Side-chain replacements in a minibinder against a Catovirus GIY-YIG domain protein

The site on this target, a Catovirus protein containing a GIY-YIG endonuclease superfamily domain, posed a problem of mixed chemistry. Nonpolar side chains on a helix and a neighbouring strand lay among acidic residues, an asparagine and exposed backbone groups. A binder had to cover the nonpolar surface without leaving the polar groups short of partners.

The target sequence was: MENIIENQWSCYILKSLNPLYQNRTYVGSTNSVKRRIRQHNGNLTGGARATSIMRPNEFMCVLTGFPNKISALRCEWLLKHPNGTRKGNEKYSGIIGKINGVNYLLTQSEKWKLRSENCNIKIWIKEDLVGYLDINTFGNNIEVFLC

The starting 68-residue minibinder was: EEKEIEVEVEIQGEQYPAVVTASDGSDPSQAAVNVIIKIVKKHGIKLDPEELIAALKRLRAQVEEKEQ

Predicted starting complex, target first:
Amino acid sequence: MENIIENQWSCYILKSLNPLYQNRTYVGSTNSVKRRIRQHNGNLTGGARATSIMRPNEFMCVLTGFPNKISALRCEWLLKHPNGTRKGNEKYSGIIGKINGVNYLLTQSEKWKLRSENCNIKIWIKEDLVGYLDINTFGNNIEVFLC
Amino acid sequence: EEKEIEVEVEIQGEQYPAVVTASDGSDPSQAAVNVIIKIVKKHGIKLDPEELIAALKRLRAQVEEKEQ
């Protein structure tokens, strides 16, 4: 991870490593992934109540390459609200469900397409999860990295 | 600095010749996944998650063996 440029906006998905919360996830955005994970895990102040309950947390998937903060925040919202609605959807919940949400966002979401002109998105994903990406449907502007 | 390793990538019973580019300190798993993605897109191959992980493990092992 030493080659990831800090001070760039990222949209990320955490998973819980706590055996009591095996399929719990959290979506967020940040300009410092190294600081943010420390906050979520309690090594620094400024975490979130939702992730403190399910500590320890790790990044399962991180999206980078946003031109600005607004684009990253929109990505975060769309991952939390698949199909652009506020109502939850079981298809997009949990570890695999959040990867399904990434696939939808990058291949089918009209709301993302309207807001993501010329974005070159890099997906940083755990090796055991990379097979759930719809790689064949991704455009050439999408790169995949293991983390 | 950069090292090119000739490999045969097995996907769904077929063999695909490819070149894996490795550099000092680079992650061999990353180099392998890049090659698998290129092959899958080029040939229109549809993999399920288990097939992709298996292909990645086989290719990574081949790369590590040839780097010795």

All structures and outcomes were computed rather than measured, each effect being drawn from a comparison of predicted interfaces. The binder faced the site with two helices and the loop between them. Every trial altered the best design so far, called the template, and was judged against it. Replacements always refer to the binder, and residues numbered above 100 belong to the target.

1. With lysine 41 changed to phenylalanine, proline 49 to alanine and arginine 60 to methionine, the variant was predicted to bind far more weakly than the template. It could not be placed reliably on the target. In the first helix, Lys41 had lain against Ile135 and hydrogen-bonded to the backbone of Phe138 and Gly139. In the second, Pro49 had covered Gly131 and Tyr132, and Arg60 had formed a salt bridge with Glu127. The new side chains could supply neither polar interaction, although no single replacement could be blamed.

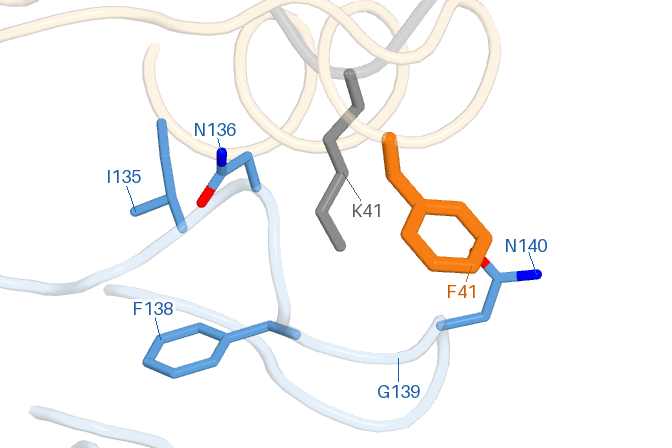
Lysine 41 to phenylalanine near target Ile135, Phe138 and Gly139, with the old side chain gray, the new one orange and target residues blue. Only one of the repeated predictions is pictured each time, with dashes for its possible hydrogen bonds; only those that persist from model to model count as bonds in the text.

2. Introduced together, serine 29 to alanine and asparagine 34 to glutamate were a neutral change for predicted binding. Both lay in the first helix, at the margin of the interface. Alanine grazed Glu127 and Leu146 as serine had, while glutamate gave up only a faint contact with Val144. The template was retained.

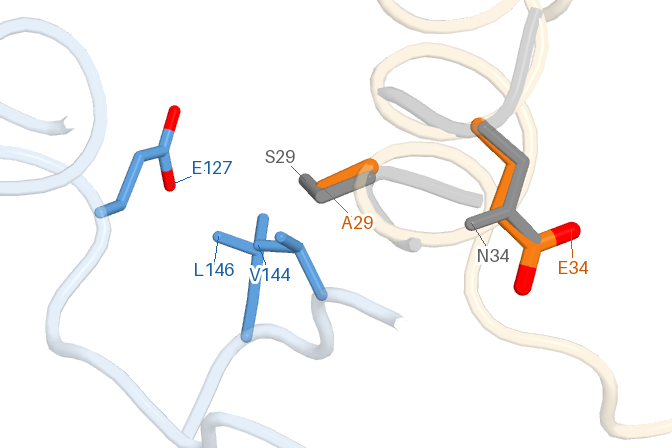
Serine 29 to alanine and asparagine 34 to glutamate, with target Glu127, Val144 and Leu146.

3. Swapped into the template, valine 40 to proline severely impaired modelled binding. No dependable complex emerged, although Val40 had only brushed Asn136. Proline lacks the amide hydrogen needed within a helix, so the likely cause was distortion of the first helix, which carried several contact residues.

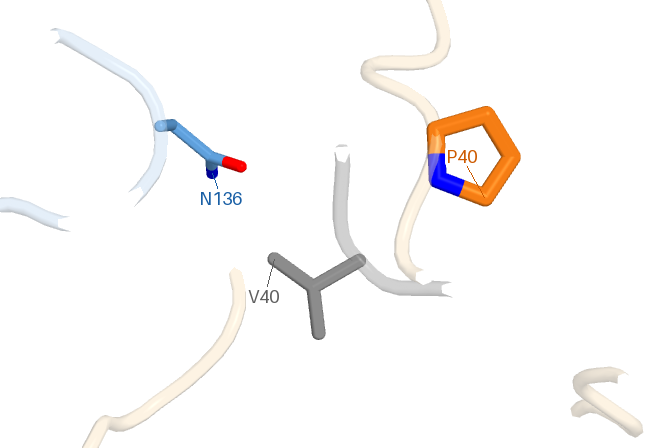
Valine 40 to proline near target Asn136, with the variant superimposed on the template's pose.

4. After serine 23 to lysine, serine 29 to alanine and lysine 46 to asparagine, the expected affinity was higher. Position 23, on a binder strand, stayed clear of the target, and Ala29 remained peripheral. In the loop, Asn46 formed a hydrogen bond with Asn136, which lysine had hardly reached. This pairing of amides was a plausible source of the gain, though it was not tested alone. All three replacements entered the template.

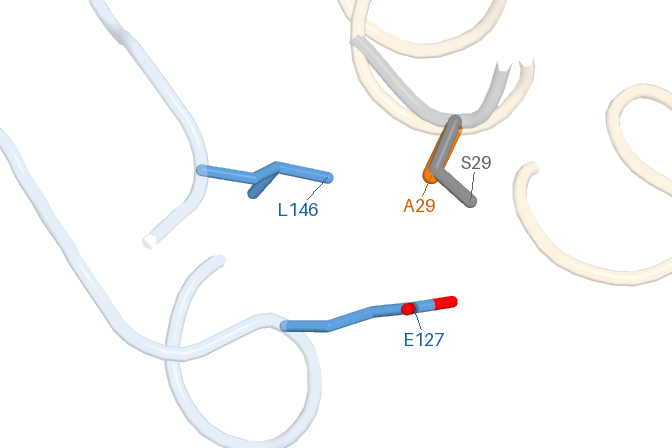
Serine 29 to alanine, with target Glu127 and Leu146.

5. Compared with the template, the proline 49 to isoleucine variant was predicted to be the weaker binder. Isoleucine still met Gly131 but lost Tyr132. Elsewhere, binder Gln30 lost its hold on Val144 and Phe145, and Leu52 left Gly131. New contacts, including those of Gln30 with target Asn3 and Val33 with Val144, did not compensate. Proline's compact ring, well suited to the start of a helix, may have helped to seat the whole binder.

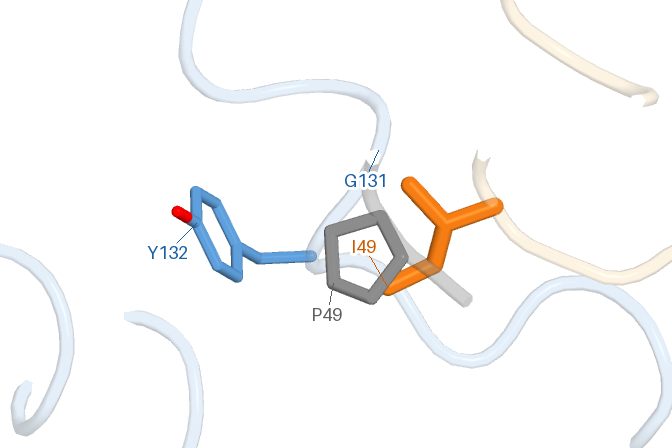
Proline 49 to isoleucine, with target Gly131 and Tyr132.

6. Isoleucine 37 to asparagine with isoleucine 45 to threonine was a major setback for computed binding, leaving no credible arrangement of the complex. From the first helix, Ile37 had spanned Ile135 and Val144, a nonpolar patch ill suited to an amide. Ile45, in the loop, had bonded to Asn136 through its backbone, which threonine could in principle also do. Chemistry therefore pointed to position 37, without proving it.

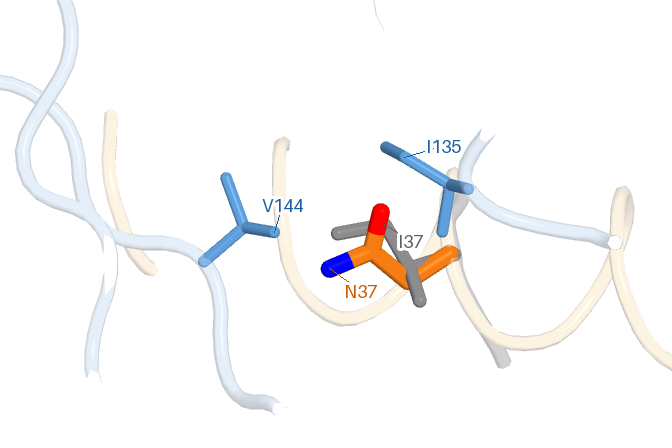
Isoleucine 37 to asparagine, with target Ile135 and Val144.

7. Changing alanine 29 to lysine, lysine 41 to tryptophan and leucine 56 to asparagine sharply impaired predicted binding. The binder's position became uncertain. Ala29 had contributed little, but tryptophan put a bulky ring where Lys41 had reached the Phe138 backbone, and asparagine removed the nonpolar side chain that had rested against Glu127 from the second helix. Either might have been responsible.

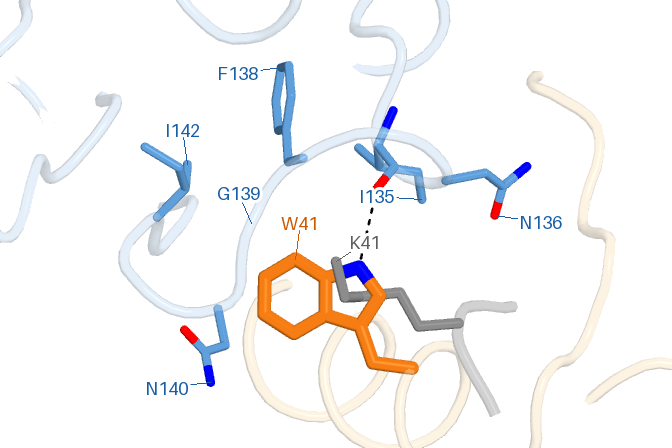
Lysine 41 to tryptophan, with target Ile135, Asn136, Phe138 and Gly139.

8. After isoleucine 37 to tryptophan, isoleucine 45 to histidine and isoleucine 53 to lysine, the modelled affinity was much lower. No trustworthy complex remained to inspect. Tryptophan may have been too large for the space over Ile135 and Val144. However, the loop residue bonded to Asn136 had also changed, as had the second-helix residue lying against Asp128, so the cause stayed unresolved.

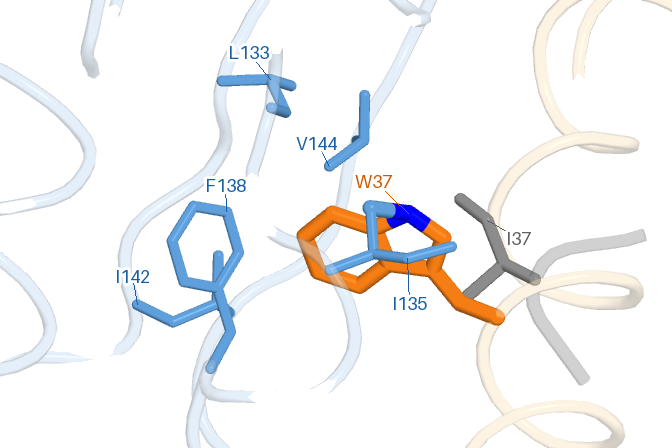
Isoleucine 37 to tryptophan, with target Ile135, Phe138 and Val144.

9. The variant combining valine 40 to asparagine, leucine 56 to tyrosine and arginine 60 to leucine was expected to be much the weaker binder. It found no well-defined placement. Both residues holding Glu127 had been altered, Leu56 to a larger ring and Arg60 to a side chain unable to form a salt bridge. Asparagine, a poor helix former, may also have unsettled the first helix.

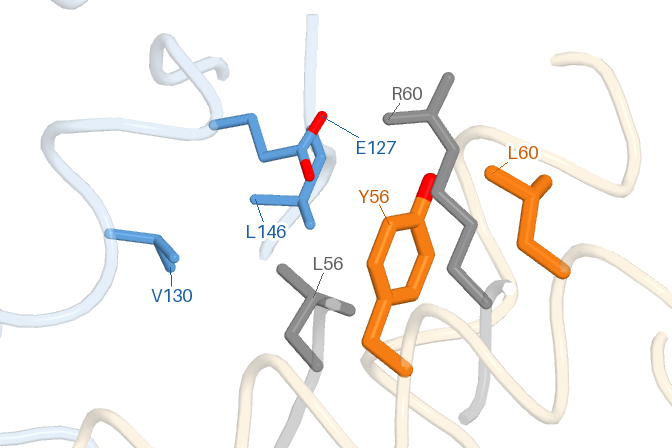
Leucine 56 to tyrosine and arginine 60 to leucine, with target Glu127, Val130 and Leu146.

10. Introduced alone, valine 33 to leucine was an improvement for predicted binding. From the first helix, valine had reached only Leu146, whereas leucine also met Val130 and Val144. The extra carbon apparently filled a nonpolar space between the target's helix and strand. Leu33 was carried forward.

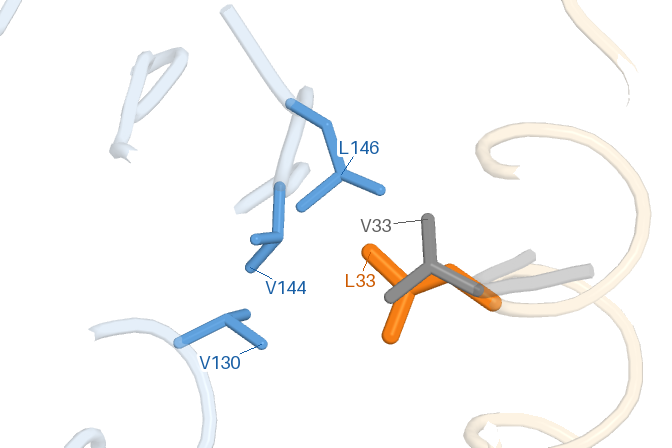
Valine 33 to leucine, with target Val130, Val144 and Leu146.

11. Swapped in together, glutamine 30 to aspartate, leucine 33 to arginine and isoleucine 45 to leucine greatly weakened computed binding. The complex could not be modelled with confidence. Gln30 had lain over Phe145 and hydrogen-bonded to the backbone of Val144 and Leu146, a role for which aspartate was shorter and lacked a donor. Arginine brought charge into the nonpolar space around Leu33. Both seemed harsher than the conservative change in the loop.

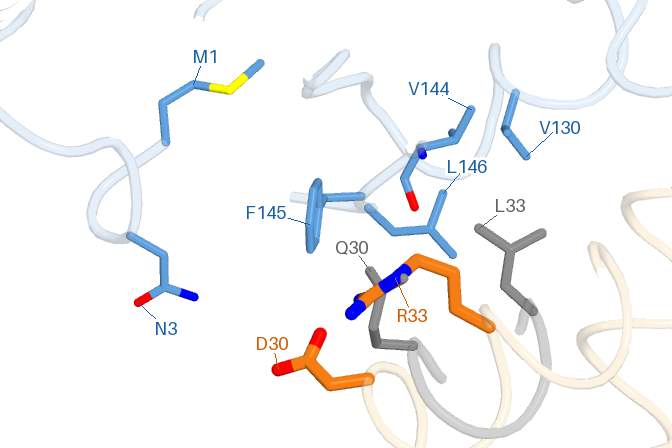
Leucine 33 to arginine and glutamine 30 to aspartate, with target Val130, Val144, Phe145 and Leu146.

12. After leucine 52 to phenylalanine, the predicted affinity was higher. The new residue, in the second helix, kept leucine's contacts with Val130 and Gly131 and extended to Ile135. Because glycine has no side chain, the target helix probably offered room for a broad ring here. Phe52 joined the template.

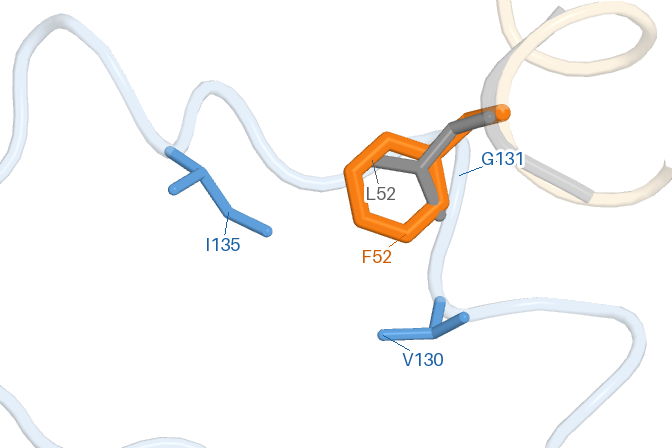
Leucine 52 to phenylalanine, with target Val130, Gly131 and Ile135.

13. Against the template, the variant with proline 49 to methionine and leucine 56 to asparagine was by far the weaker binder in prediction. Its orientation on the target was unresolved. A flexible chain had displaced the ring over Gly131 and Tyr132, and an amide had displaced the leucine beside Glu127. The result agreed with trials 5 and 7 but did not separate the two effects.

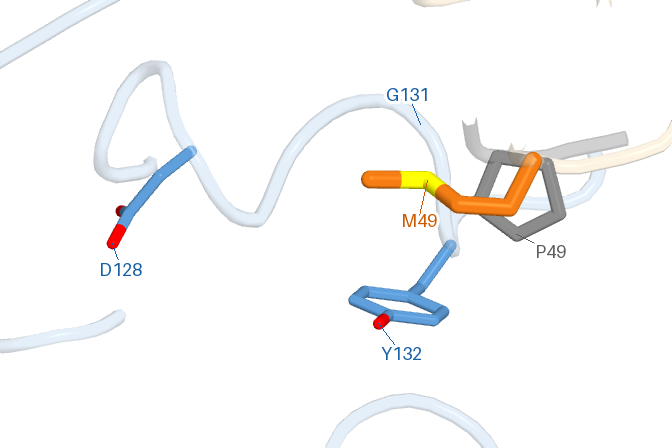
Proline 49 to methionine, with target Asp128, Gly131 and Tyr132.

14. Leucine 33 to phenylalanine with proline 49 to lysine was a severe setback for expected binding, and gave no reliable complex. Phenylalanine may have overfilled the space among Val130, Val144 and Leu146. Since proline's contact with Gly131 and Tyr132 was disturbed at the same time, that size limit remained an inference.

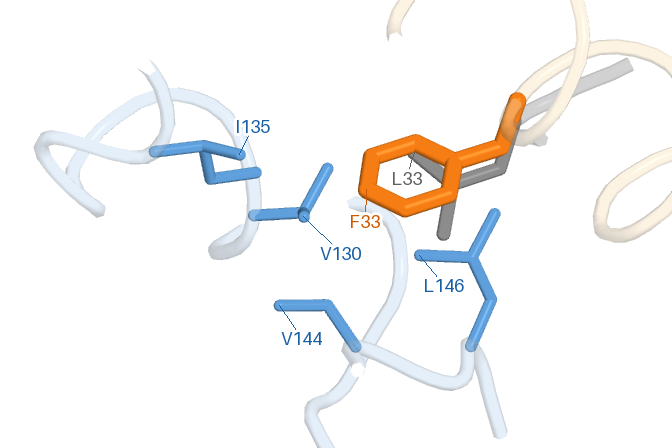
Leucine 33 to phenylalanine, with target Val130, Val144 and Leu146.

15. Together, lysine 41 to leucine, isoleucine 45 to threonine and phenylalanine 52 to isoleucine did not appreciably alter modelled binding. Leu41 kept Ile135 but lost the bond to Phe138, Thr45 only skimmed Asn136, and Ile52 retained Gly131 alone. Binder Ile37 also left Val144, and Asn46 lost its hydrogen bond. These losses may have been offset by Leu33 reaching Phe145 and by binder Glu50 meeting and hydrogen-bonding to Tyr132. The template stayed unchanged, but the tolerance of Thr45 here added to the suspicion on Asn37 in trial 6.

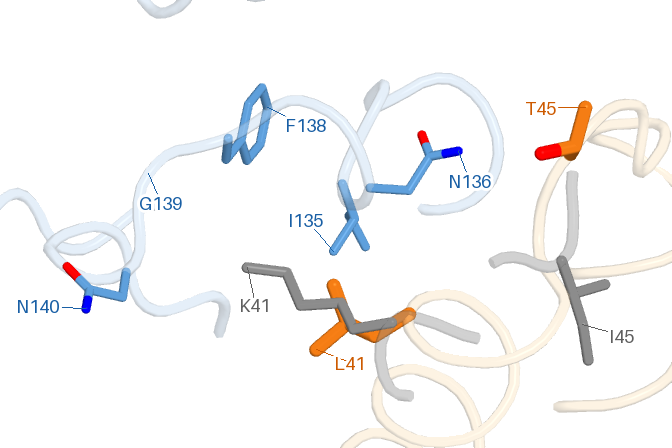
Lysine 41 to leucine and isoleucine 45 to threonine, with target Ile135, Asn136 and Phe138.

16. After alanine 29 to lysine, phenylalanine 52 to isoleucine and leucine 56 to alanine, the computed affinity was much lower. Lys29 gained a salt bridge with Glu127, but Ala56 lost touch with the target, Ile52 gave up Val130 and Ile135, and Leu33 slipped from Val144. The new charge pair apparently could not make up for the lost packing. As Ile52 had been tolerated in trial 15, the shortening at position 56 was a likely contributor.

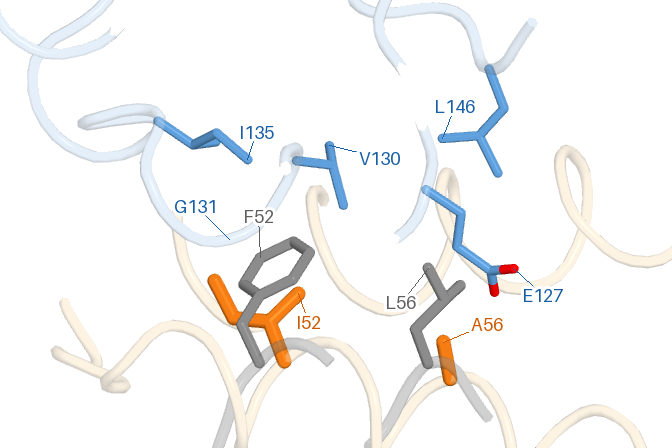
Phenylalanine 52 to isoleucine and leucine 56 to alanine, with target Glu127, Val130, Gly131 and Ile135.

17. The variant bearing glutamine 30 to glutamate, leucine 33 to methionine and asparagine 46 to leucine was predicted to be a far weaker binder. Glu30 kept Phe145 and the bond to Leu146 but lost that to the Val144 backbone, as suited a side chain without an amide donor. Met33 missed Val130, and Leu46 could not hydrogen-bond to Asn136. Binder Ile37 also left Val144, and Lys41 traded its bond to Phe138 for contact with Asn136. The damage seemed to be spread across the interface.

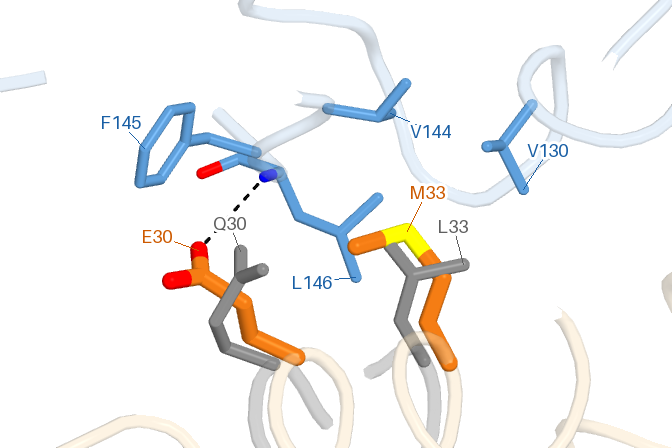
Leucine 33 to methionine and glutamine 30 to glutamate, with target Val130, Val144, Phe145 and Leu146.

18. Introduced together, isoleucine 53 to histidine and lysine 57 to arginine were an improvement for predicted binding. Ile53 had met only Asp128. His53 lay along Asp128, Leu129, Gly131 and Tyr132 and hydrogen-bonded to the backbone of Asp128 and Gly131, while Arg57 lost lysine's slight contact with Glu127. The flat, polar ring was therefore the likelier source of the gain, though it was not isolated. Both replacements were kept.

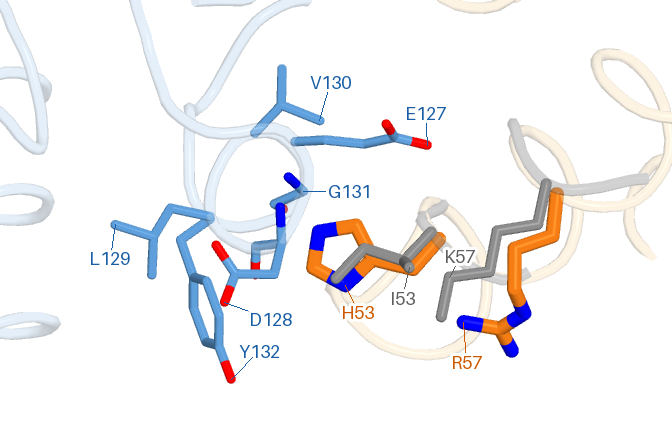
Isoleucine 53 to histidine and lysine 57 to arginine, with target residues Glu127 through Tyr132.

19. Swapped into the template, phenylalanine 52 to proline greatly impaired modelled binding. Proline kept Gly131 but lost Val130 and Ile135. Binder Pro49 left Gly131, Asn46 lost its bond to Asn136, and His53 lost its bond to Asp128 while gaining contact with Glu127. These wider shifts suggested a disturbed second helix as well as a missing aromatic ring.

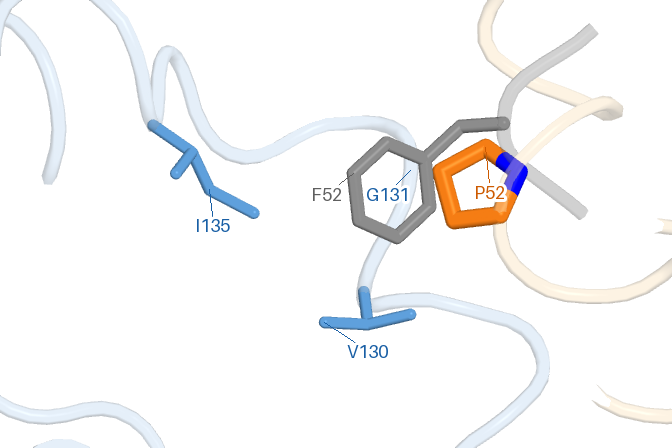
Phenylalanine 52 to proline, with target Val130, Gly131 and Ile135.

The best design was that of trial 18, which had a confidently modelled interface and was predicted to bind far better than the starting design. It carried Lys23, Ala29, Leu33, Asn46, Phe52, His53 and Arg57.

Its sequence was: EEKEIEVEVEIQGEQYPAVVTAKDGSDPAQAALNVIIKIVKKHGINLDPEEFHAALRRLRAQVEEKEQ

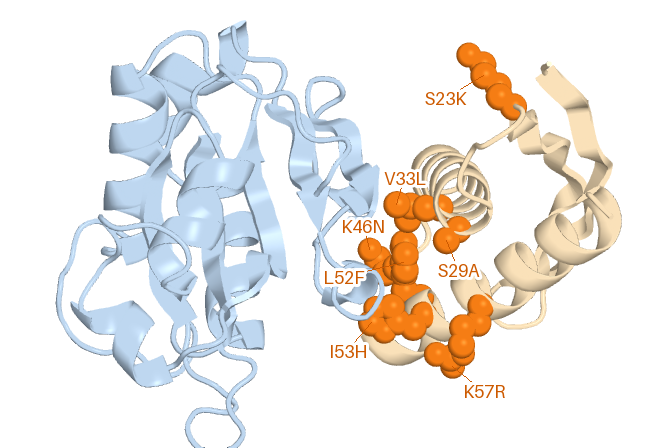
The final complex, with the target pale blue, the binder pale orange and side chains differing from the start as orange spheres.

The predictions favored a close-fitting nonpolar centre: binder Leu33 among Val130, Val144 and Leu146, Ile37 across Ile135 and Val144, and Phe52 over Val130, Gly131 and Ile135. The best support was for Leu33 and Phe52, each tested alone, and likewise for keeping Pro49 against Gly131 and Tyr132. Around this centre, the favored design offered Gln30 to the backbone of the target strand, His53 to the backbone of Asp128 and Gly131, and both Asn46 and the backbone of residue 45 to Asn136. Leu56 and Arg60 supplied nonpolar contact and positive charge at Glu127, while position 41 accommodated lysine or, in one combination, leucine against Ile135.

The predictions disfavored proline within the helices at positions 40 and 52. On the less certain evidence of combined replacements, they also argued against polar or aromatic residues at 33 and 37, aromatic rings at 41, acids at 30, and giving up the leucine at 56 or the positive charge at 60.